A nanobody against TsaE: design review

The target was TsaE, a tRNA threonylcarbamoyladenosine biosynthesis protein from the Parcubacteria group. Its site comprised strands from both ends of the chain, a neighboring helix and nearby loops.

Target sequence: MMKILEIKTKGEKETKKVAEMFGREILTLKISKAVAIGLEGDLGAGKTTFAKGFAKGLGIKEEMKSPTFILMRVFRIPRIKNQESRIRHFLHFDAYRIDSAREFASLGFEDFLKDAENILLVEWSDKIKKILPKNYFLFRFKHLGKNNRLITLFA

Starting nanobody sequence: QVQLVETGGGLVQPGGSLKLSCAASGSISSILFMGWYRQAPGKQRELVATMLTRSAFLSEDSVKGRFTISRDNAKNTVYLQMNSLKPEDTAVYYCNALDLDSGGKNYWGQGTQVTVSS

The predicted pose of the binder on its target:
């Protein structure tokens, strides 16, 4: 994987705005495969904030919370006029509490990867690296002090 | 398959300007990112700037205010406008495109040499 972009943000609002842009841009593309997104970083580094912004960029209006204890939540992506993408479902996973990739396999994670209507976003994705596809979007979050964050995209 | 063709490199004096172009062709409907990387002699290839369809990101503080990335979607072309060039900007500049549908495959141009020397 190689670095695709690197962004310094000064707070939660900027992190959400970056994520929102990414979500909107994905919907403009002709995609025939599921999109997989992994989030890595320490607790409080911005993963959940990014997930909220990304969901907003997809047009999801429901309140977003990390599914830490239930591992997964599924959201329907509203259809927009002239959408090129066939993506219809946002699947938000949180691997924080898992002991093995088997728990994620039991959720049907690998089957969701085969469905071109799906975007999968996984918080703590380093815990399930073995079942992630070869090619996926990896966002790494790093504290830079106070409310500053470094967000690096690898693909 | 995606093909990238870079143009616009050359020799320029310190303080000068160059505009790099990268034209993309082929199966381009699922390209999310296009960007510029550079590799100076004896150094690793490093990210310079990345363009989504409408949003630009510059990776290095040393190029902020001097470099601008832009995109002409009708021509499937990204540009790197380089102003106030310094000798440390000397490198081979490579265009990259990231295609979501090929499982996140990166496509590379052949590179264009930029030399900043008096």
């Amino acid at each position: 994987m190689m670095k695709i972009l690197e962004i310094k943000t000064k707070g939660e609002k900027e992190t959400k705005k970056v994520a929102e842009m990414f979500g909107r841009e994905i919907l403009t593309l002709k995609i025939s495969k599921a999109v997989a997104i992994g989030l890595e970083g320490d607790l409080g580094a911005g993963k959940t904030t990014f997930a909220k912004g990304f969901a907003k960029g997809l047009g999801i209006k429901e309140e977003m919370k990390s599914p830490t204890f239930i591992l997964m939540r599924v959201f329907r992506i509203p259809r927009i006029k002239n959408q090129e993408s066939r993506i219809r479902h946002f699947l938000h996973f949180d691997a924080y509490r898992i002991d093995s990739a088997r728990e994620f396999a039991s959720l049907g994670f690998e089957d969701f990867l085969k469905d071109a209507e799906n975007i999968l976003l996984v918080e703590w994705s380093d815990k399930i690296k073995k079942i992630l596809p070869k090619n996926y979007f990896l966002f790494r979050f790093k504290h830079l002090g106070k409310n500053n964050r470094l967000i690096t995209l690898f693909a | 398959q995606v093909q990238l063709v870079e143009t616009g490199g050359g020799l320029v004096q310190p303080g000068g300007s160059l505009k790099l172009s990268c034209a993309a062709s082929g199966s381009i409907s699922s390209i999310l990112f296009m960007g510029w990387y550079r590799q100076a002699p004896g150094k690793q290839r490093e990210l310079v700037a990345t363009m989504l369809t409408r949003s630009a990101f510059l990776s290095e503080d040393s190029v902020k205010g001097r470099f601008t990335i832009s995109r002409d979607n009708a021509k499937n072309t990204v540009y790197l406008q380089m102003n106030s060039l310094k000798p440390e900007d000397t490198a081979v500049y490579y265009c990259n495109a990231l295609d979501l549908d090929s499982g996140g495959k990166n496509y590379w141009g052949q590179g264009t040499q930029v030399t900043v020397s008096s």

All structures and effects on binding described here were computed, and none was measured. Numbering is sequential along each chain, with no antibody scheme, and residues belong to the nanobody unless identified as the target's.

Variant 1. Ser30→Phe/Leu52→Ile/Thr53→Val/Leu58→Phe was strongly disfavored by the calculation relative to the starting design. In CDR2, Ile52 and Phe58 added nonpolar contacts around target Met21, but Val53 lost the hydrogen bonds that Thr53 had made to target Glu25. In CDR1, Phe30 lay against target Lys30, while Ser29 lost its backbone hydrogen bond to that residue. These losses may have outweighed the added packing, although no single mutation could be blamed.

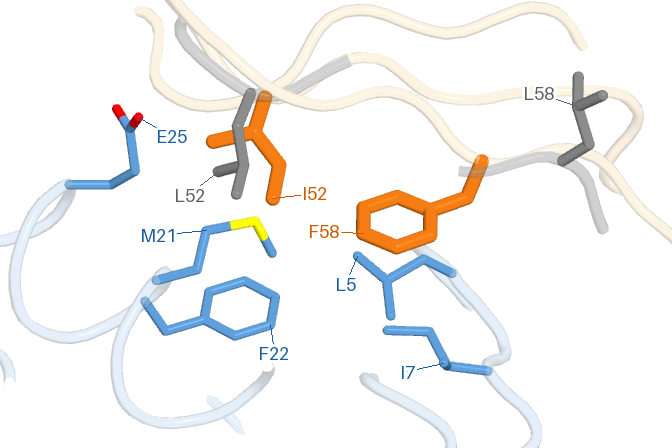
Leu52→Ile and Leu58→Phe near target Leu5, Ile7, Met21, Phe22 and Glu25, with old side chains gray, new ones orange and target residues blue. Only one of the repeated predictions is pictured each time, with dashes for its possible hydrogen bonds; the text goes by what most predictions agree on, which may be fewer bonds.

Variant 2. The calculation also strongly disfavored Phe33→Tyr/Thr53→Ser/Arg54→Tyr/Gly104→Asn. Phe33 in CDR1 had sat against a hydrophobic patch formed by target Ile4, Leu5, Phe22 and Leu153, whereas Tyr33 here reached only the first of these. Leu98 also lost contact with target Ile4. Poorer coverage of the patch may have hurt this combination, despite new contacts from Tyr54 to target Glu25 and from Asn104 to target Asn135.

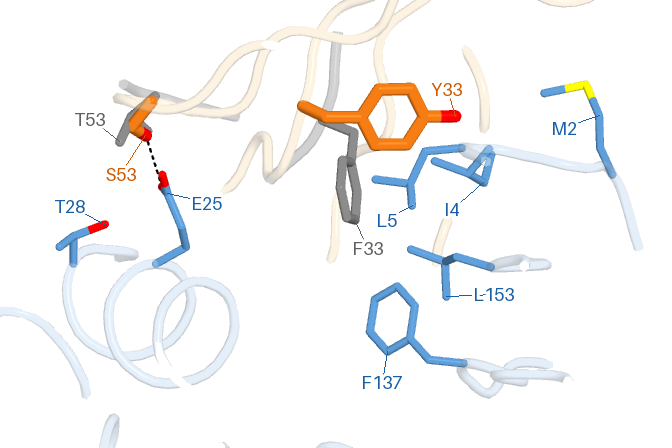
Phe33→Tyr and Thr53→Ser with target Ile4, Leu5, Glu25 and Leu153.

Variant 3. Asn106→His was favored and became the current lead. Asparagine at this CDR3 position had rested against target Met2. Histidine kept that contact and also reached the target's terminal Ala155, hydrogen bonding to its backbone. The larger polar ring probably helped by bridging the two ends of the target chain.

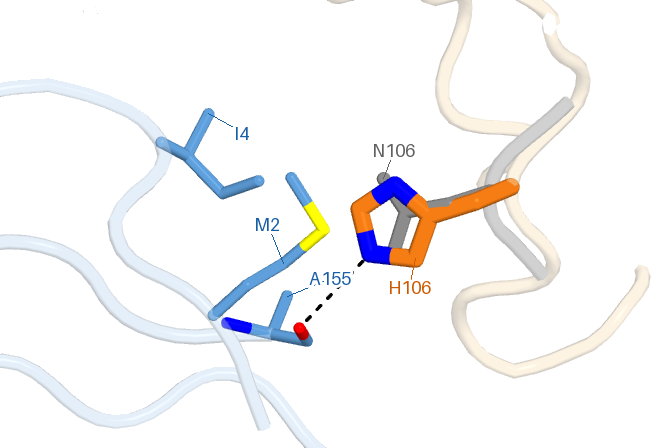
Asn106→His beside target Met2, Ile4 and Ala155.

Variant 4. Phe57→Leu made no appreciable difference and was not kept. The CDR2 phenylalanine had touched target Leu5, Ile7 and Met21, and leucine touched target Ile7, Val18 and Met21. One set of hydrophobic contacts apparently substituted for another.

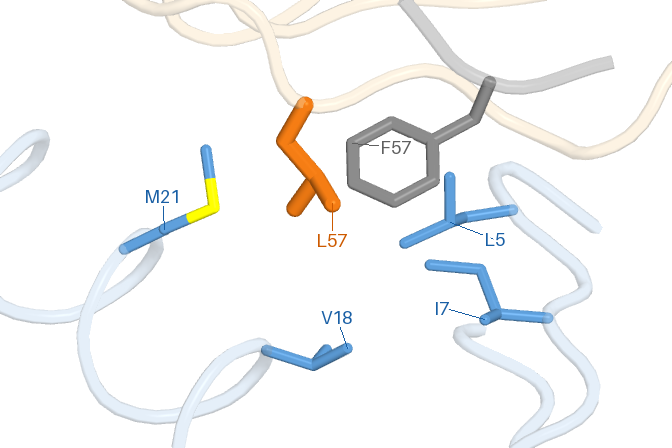
Phe57→Leu among target Leu5, Ile7, Val18 and Met21, with the old binder superimposed on the new pose.

Variant 5. Gly103→Ala was neither favored nor disfavored, so glycine stayed. This CDR3 residue went from grazing target Asn135 and Tyr136 to resting against target Asn135. There seemed to be room for a methyl group but little to gain from it.

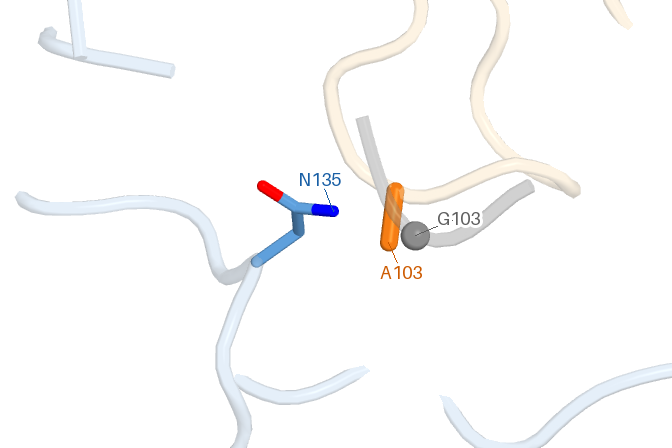
Gly103→Ala next to target Asn135.

Variant 6. Thr53→Ser came out level with the current lead and was set aside. Serine lost the hydrogen bond to target Glu25, as did the neighboring Arg54 backbone, while Leu100 gained contact with target Leu29. Those particular hydrogen bonds appeared dispensable in this setting.

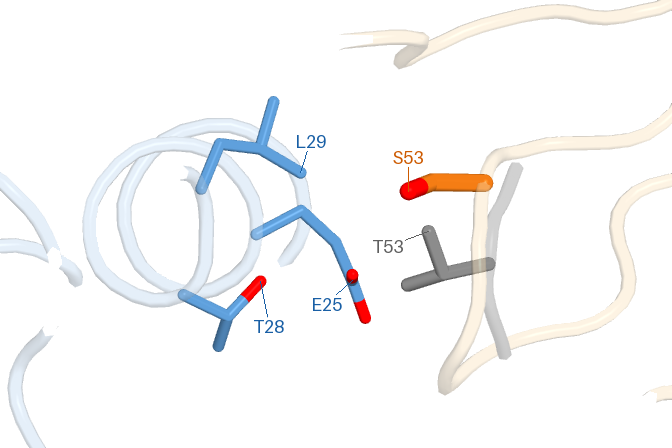
Thr53→Ser near target Glu25, Thr28 and Leu29.

Variant 7. Ser30→Met/Leu32→Val/Thr50→Leu/Ser59→Lys was disfavored by a wide margin. Met30 spread over the target loop from Leu29 to Ile31, and Val32 exchanged target Glu25 for Phe137, but Ser29 lost its backbone pairing with target Lys30. Leu50, lacking a hydroxyl, gave up threonine's hydrogen bond to the backbone of target Ile4, and Lys59 remained peripheral. Losing these attachments to the target backbone was a plausible cause, though the mutations were not tested separately.

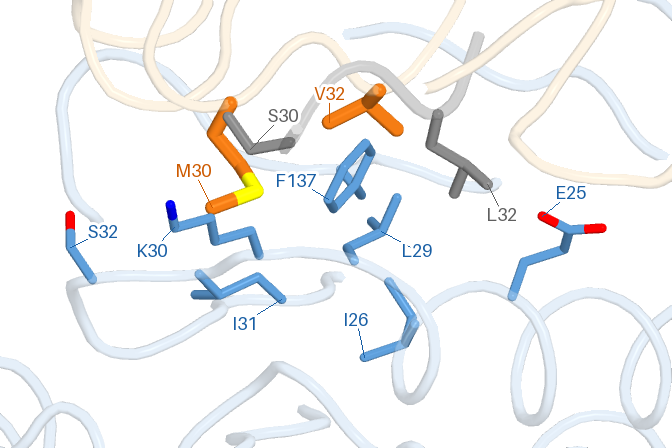
Leu32→Val and Ser30→Met with target Glu25, Leu29, Lys30, Ile31 and Phe137.

Variant 8. The calculation favored Gly104→Asn, which joined His106 in the current lead. Glycine had only brushed target Asn135, whereas asparagine lay against target Phe137, which Leu32 now reached too. A side chain here probably helped CDR3 fill out the interface. The same mutation had been part of variant 2, showing how a disfavored combination can contain a useful change.

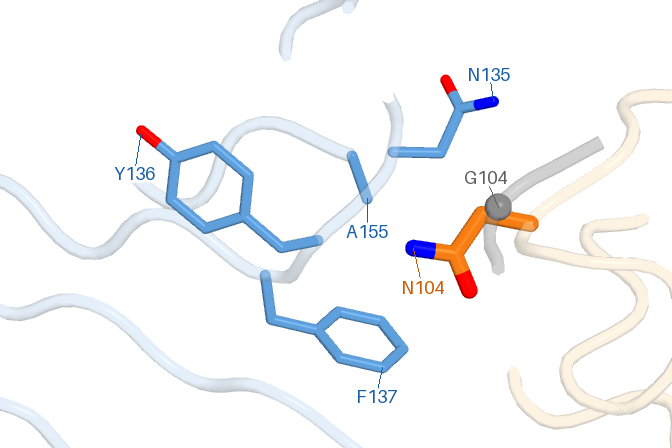
Gly104→Asn beside target Asn135, Tyr136, Phe137 and Ala155.

Variant 9. Ile28→Thr/Phe33→Tyr/Leu52→Gly/Arg54→Tyr was favored, and all four mutations passed into the current lead. This time Tyr33 retained all of phenylalanine's hydrophobic partners. Gly52 gave up leucine's packing against target Met21 and Glu25, but the backbones of Thr53 and Tyr54 gained hydrogen bonds to that glutamate, and Tyr54 also met target Thr28. Position 28 of the nanobody made no lasting contact before or after. Removing bulk at 52 may have let CDR2 settle against the helix and accommodated the two tyrosines also present in variant 2, but no variant isolated that effect.

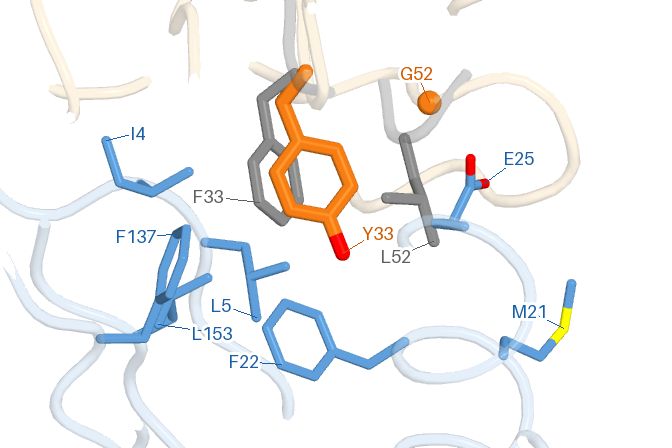
Phe33→Tyr and Leu52→Gly with target Ile4, Leu5, Met21, Phe22, Glu25 and Leu153.

Variant 10. Thr53→Ser/Leu98→Met/Asp101→Trp/Gly103→Glu was disfavored by the calculation. Asp101 had hydrogen bonded to target Ser32 and Lys33, while tryptophan only leaned on that loop. Glu103 lost the backbone hydrogen bond to target Asn135. Met98 traded target Ala155 for Phe137, and Ser53 kept the backbone bond to target Glu25. The loss of polar contacts in CDR3 seemed the likeliest explanation for the combined result.

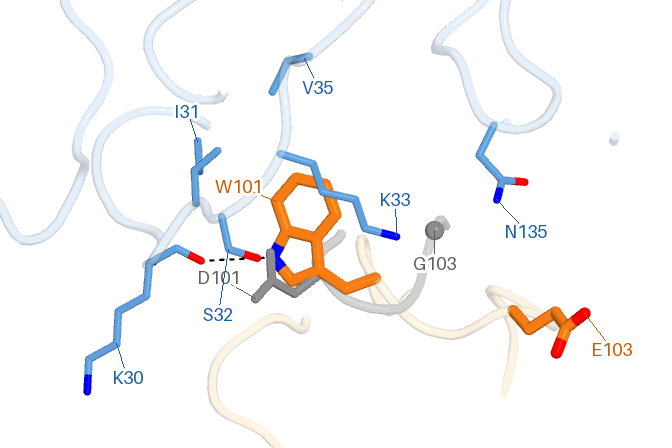
Asp101→Trp and Gly103→Glu near target Ile31, Ser32, Lys33 and Asn135.

Variant 11. With Ser30→Gly, the prediction was essentially unchanged, and serine was retained. Both residues only skimmed target Leu29 and Lys30, suggesting that the serine side chain contributed little.

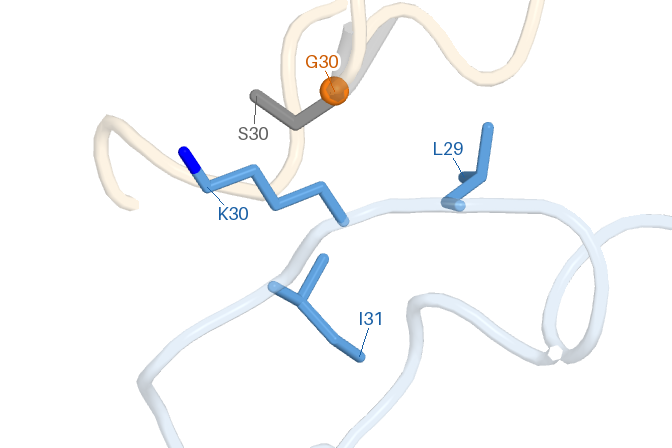
Ser30→Gly alongside target Leu29, Lys30 and Ile31.

Variant 12. The calculation disfavored Tyr33→Gln. The ring's contacts with target Ile4, Leu5, Phe22 and Leu153 shrank to a glancing touch on the isoleucine, and Leu98 lost target Ile4 and Ala155. This single mutation gave the clearest evidence that a flexible, polar amide was a poor substitute for an aromatic ring on this patch.

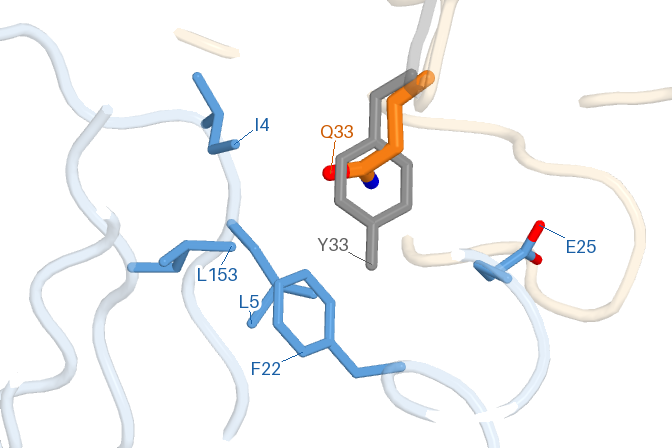
Tyr33→Gln with target Ile4, Leu5, Phe22 and Leu153.

Variant 13. Ser29→Glu/Ile31→Met/Tyr33→Thr/Tyr54→His was disfavored relative to the current lead. Glu29 kept the backbone pairing with target Lys30 and added a salt bridge to it, while Met31 stayed marginal. However, Thr33 left the hydrophobic patch almost untouched, and His54 lost tyrosine's packing against target Glu25 and Thr28. The result was consistent with a need for a ring at 33, although the other mutations may have contributed.

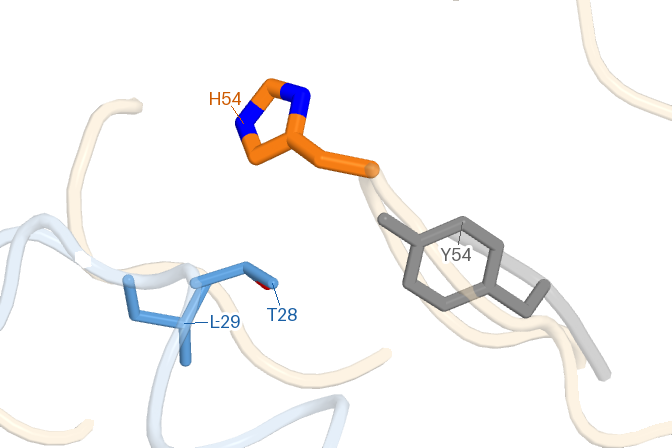
Tyr54→His near target Thr28 and Leu29, with the old binder superimposed on the new pose.

Variant 14. Thr53→Ser, now in the background containing Gly52 and Tyr54, was again neutral and was not adopted. Serine kept the backbone hydrogen bond to target Glu25 and added one from its side chain, while Tyr54 lost contact with target Thr28. The gain and loss may have offset each other.

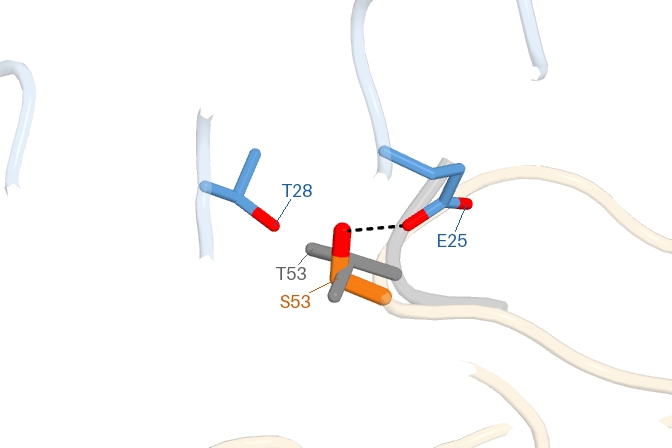
Thr53→Ser beside target Glu25 and Thr28.

Variant 15. The calculation was indifferent to Gly103→His, and the current lead stood. Histidine preserved the backbone hydrogen bond to target Asn135 and added packing against target Lys33 and Asn135. As with alanine, extra contact here brought no predicted benefit, for reasons the contacts did not reveal.

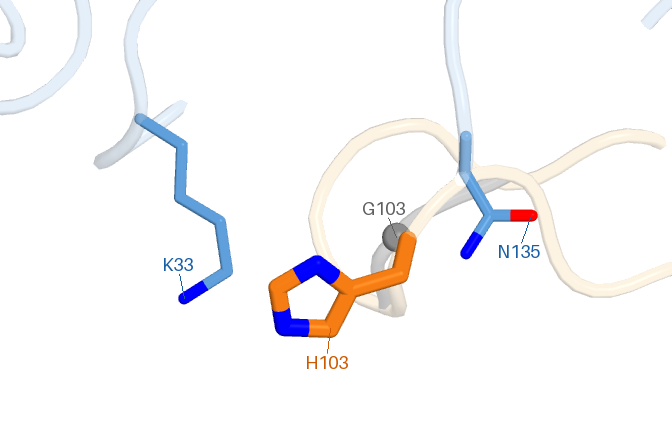
Gly103→His next to target Lys33 and Asn135.

The best design overall was variant 9, carrying Ile28→Thr/Phe33→Tyr/Leu52→Gly/Arg54→Tyr/Gly104→Asn/Asn106→His. The calculation strongly favored it over the starting nanobody, and its interface was predicted with confidence.

Final sequence: QVQLVETGGGLVQPGGSLKLSCAASGSTSSILYMGWYRQAPGKQRELVATMGTYSAFLSEDSVKGRFTISRDNAKNTVYLQMNSLKPEDTAVYYCNALDLDSGNKHYWGQGTQVTVSS

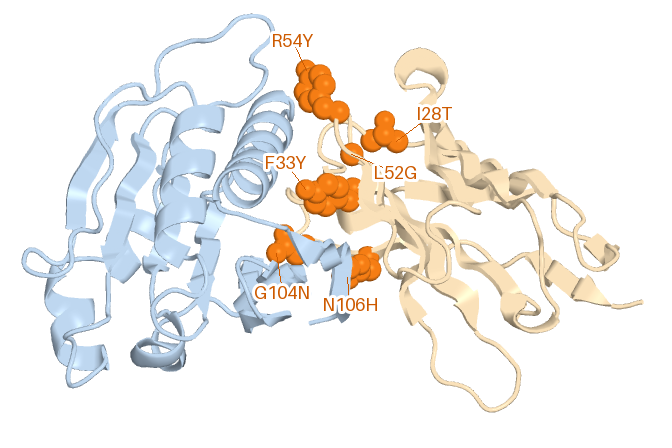
The final complex, with the target pale blue, the nanobody pale orange and side chains that differ from the start as orange spheres.

Against this target, the predictions favored an aromatic residue at nanobody position 33, covering target Ile4, Leu5, Phe22 and Leu153, with Leu32, Leu98 and Leu100 providing further nonpolar contact. In CDR3, they favored histidine at 106, spanning target Met2 and Ala155, and asparagine at 104, near target Asn135 and Phe137. Gly52 and Tyr54 were favored only within a group of mutations that brought the CDR2 backbone into hydrogen bonds with target Glu25.

The favored designs also kept hydrogen bonds from Ser29, Thr50 and Asp101 to target Lys30, Ile4 and Ser32, respectively. Leucine at 57, serine at 53, glycine at 30 and alanine or histidine at 103 were tolerated without gain. The predictions argued against small or flexible polar residues at 33, and against combinations that traded hydrogen bonds to the target backbone for hydrophobic bulk.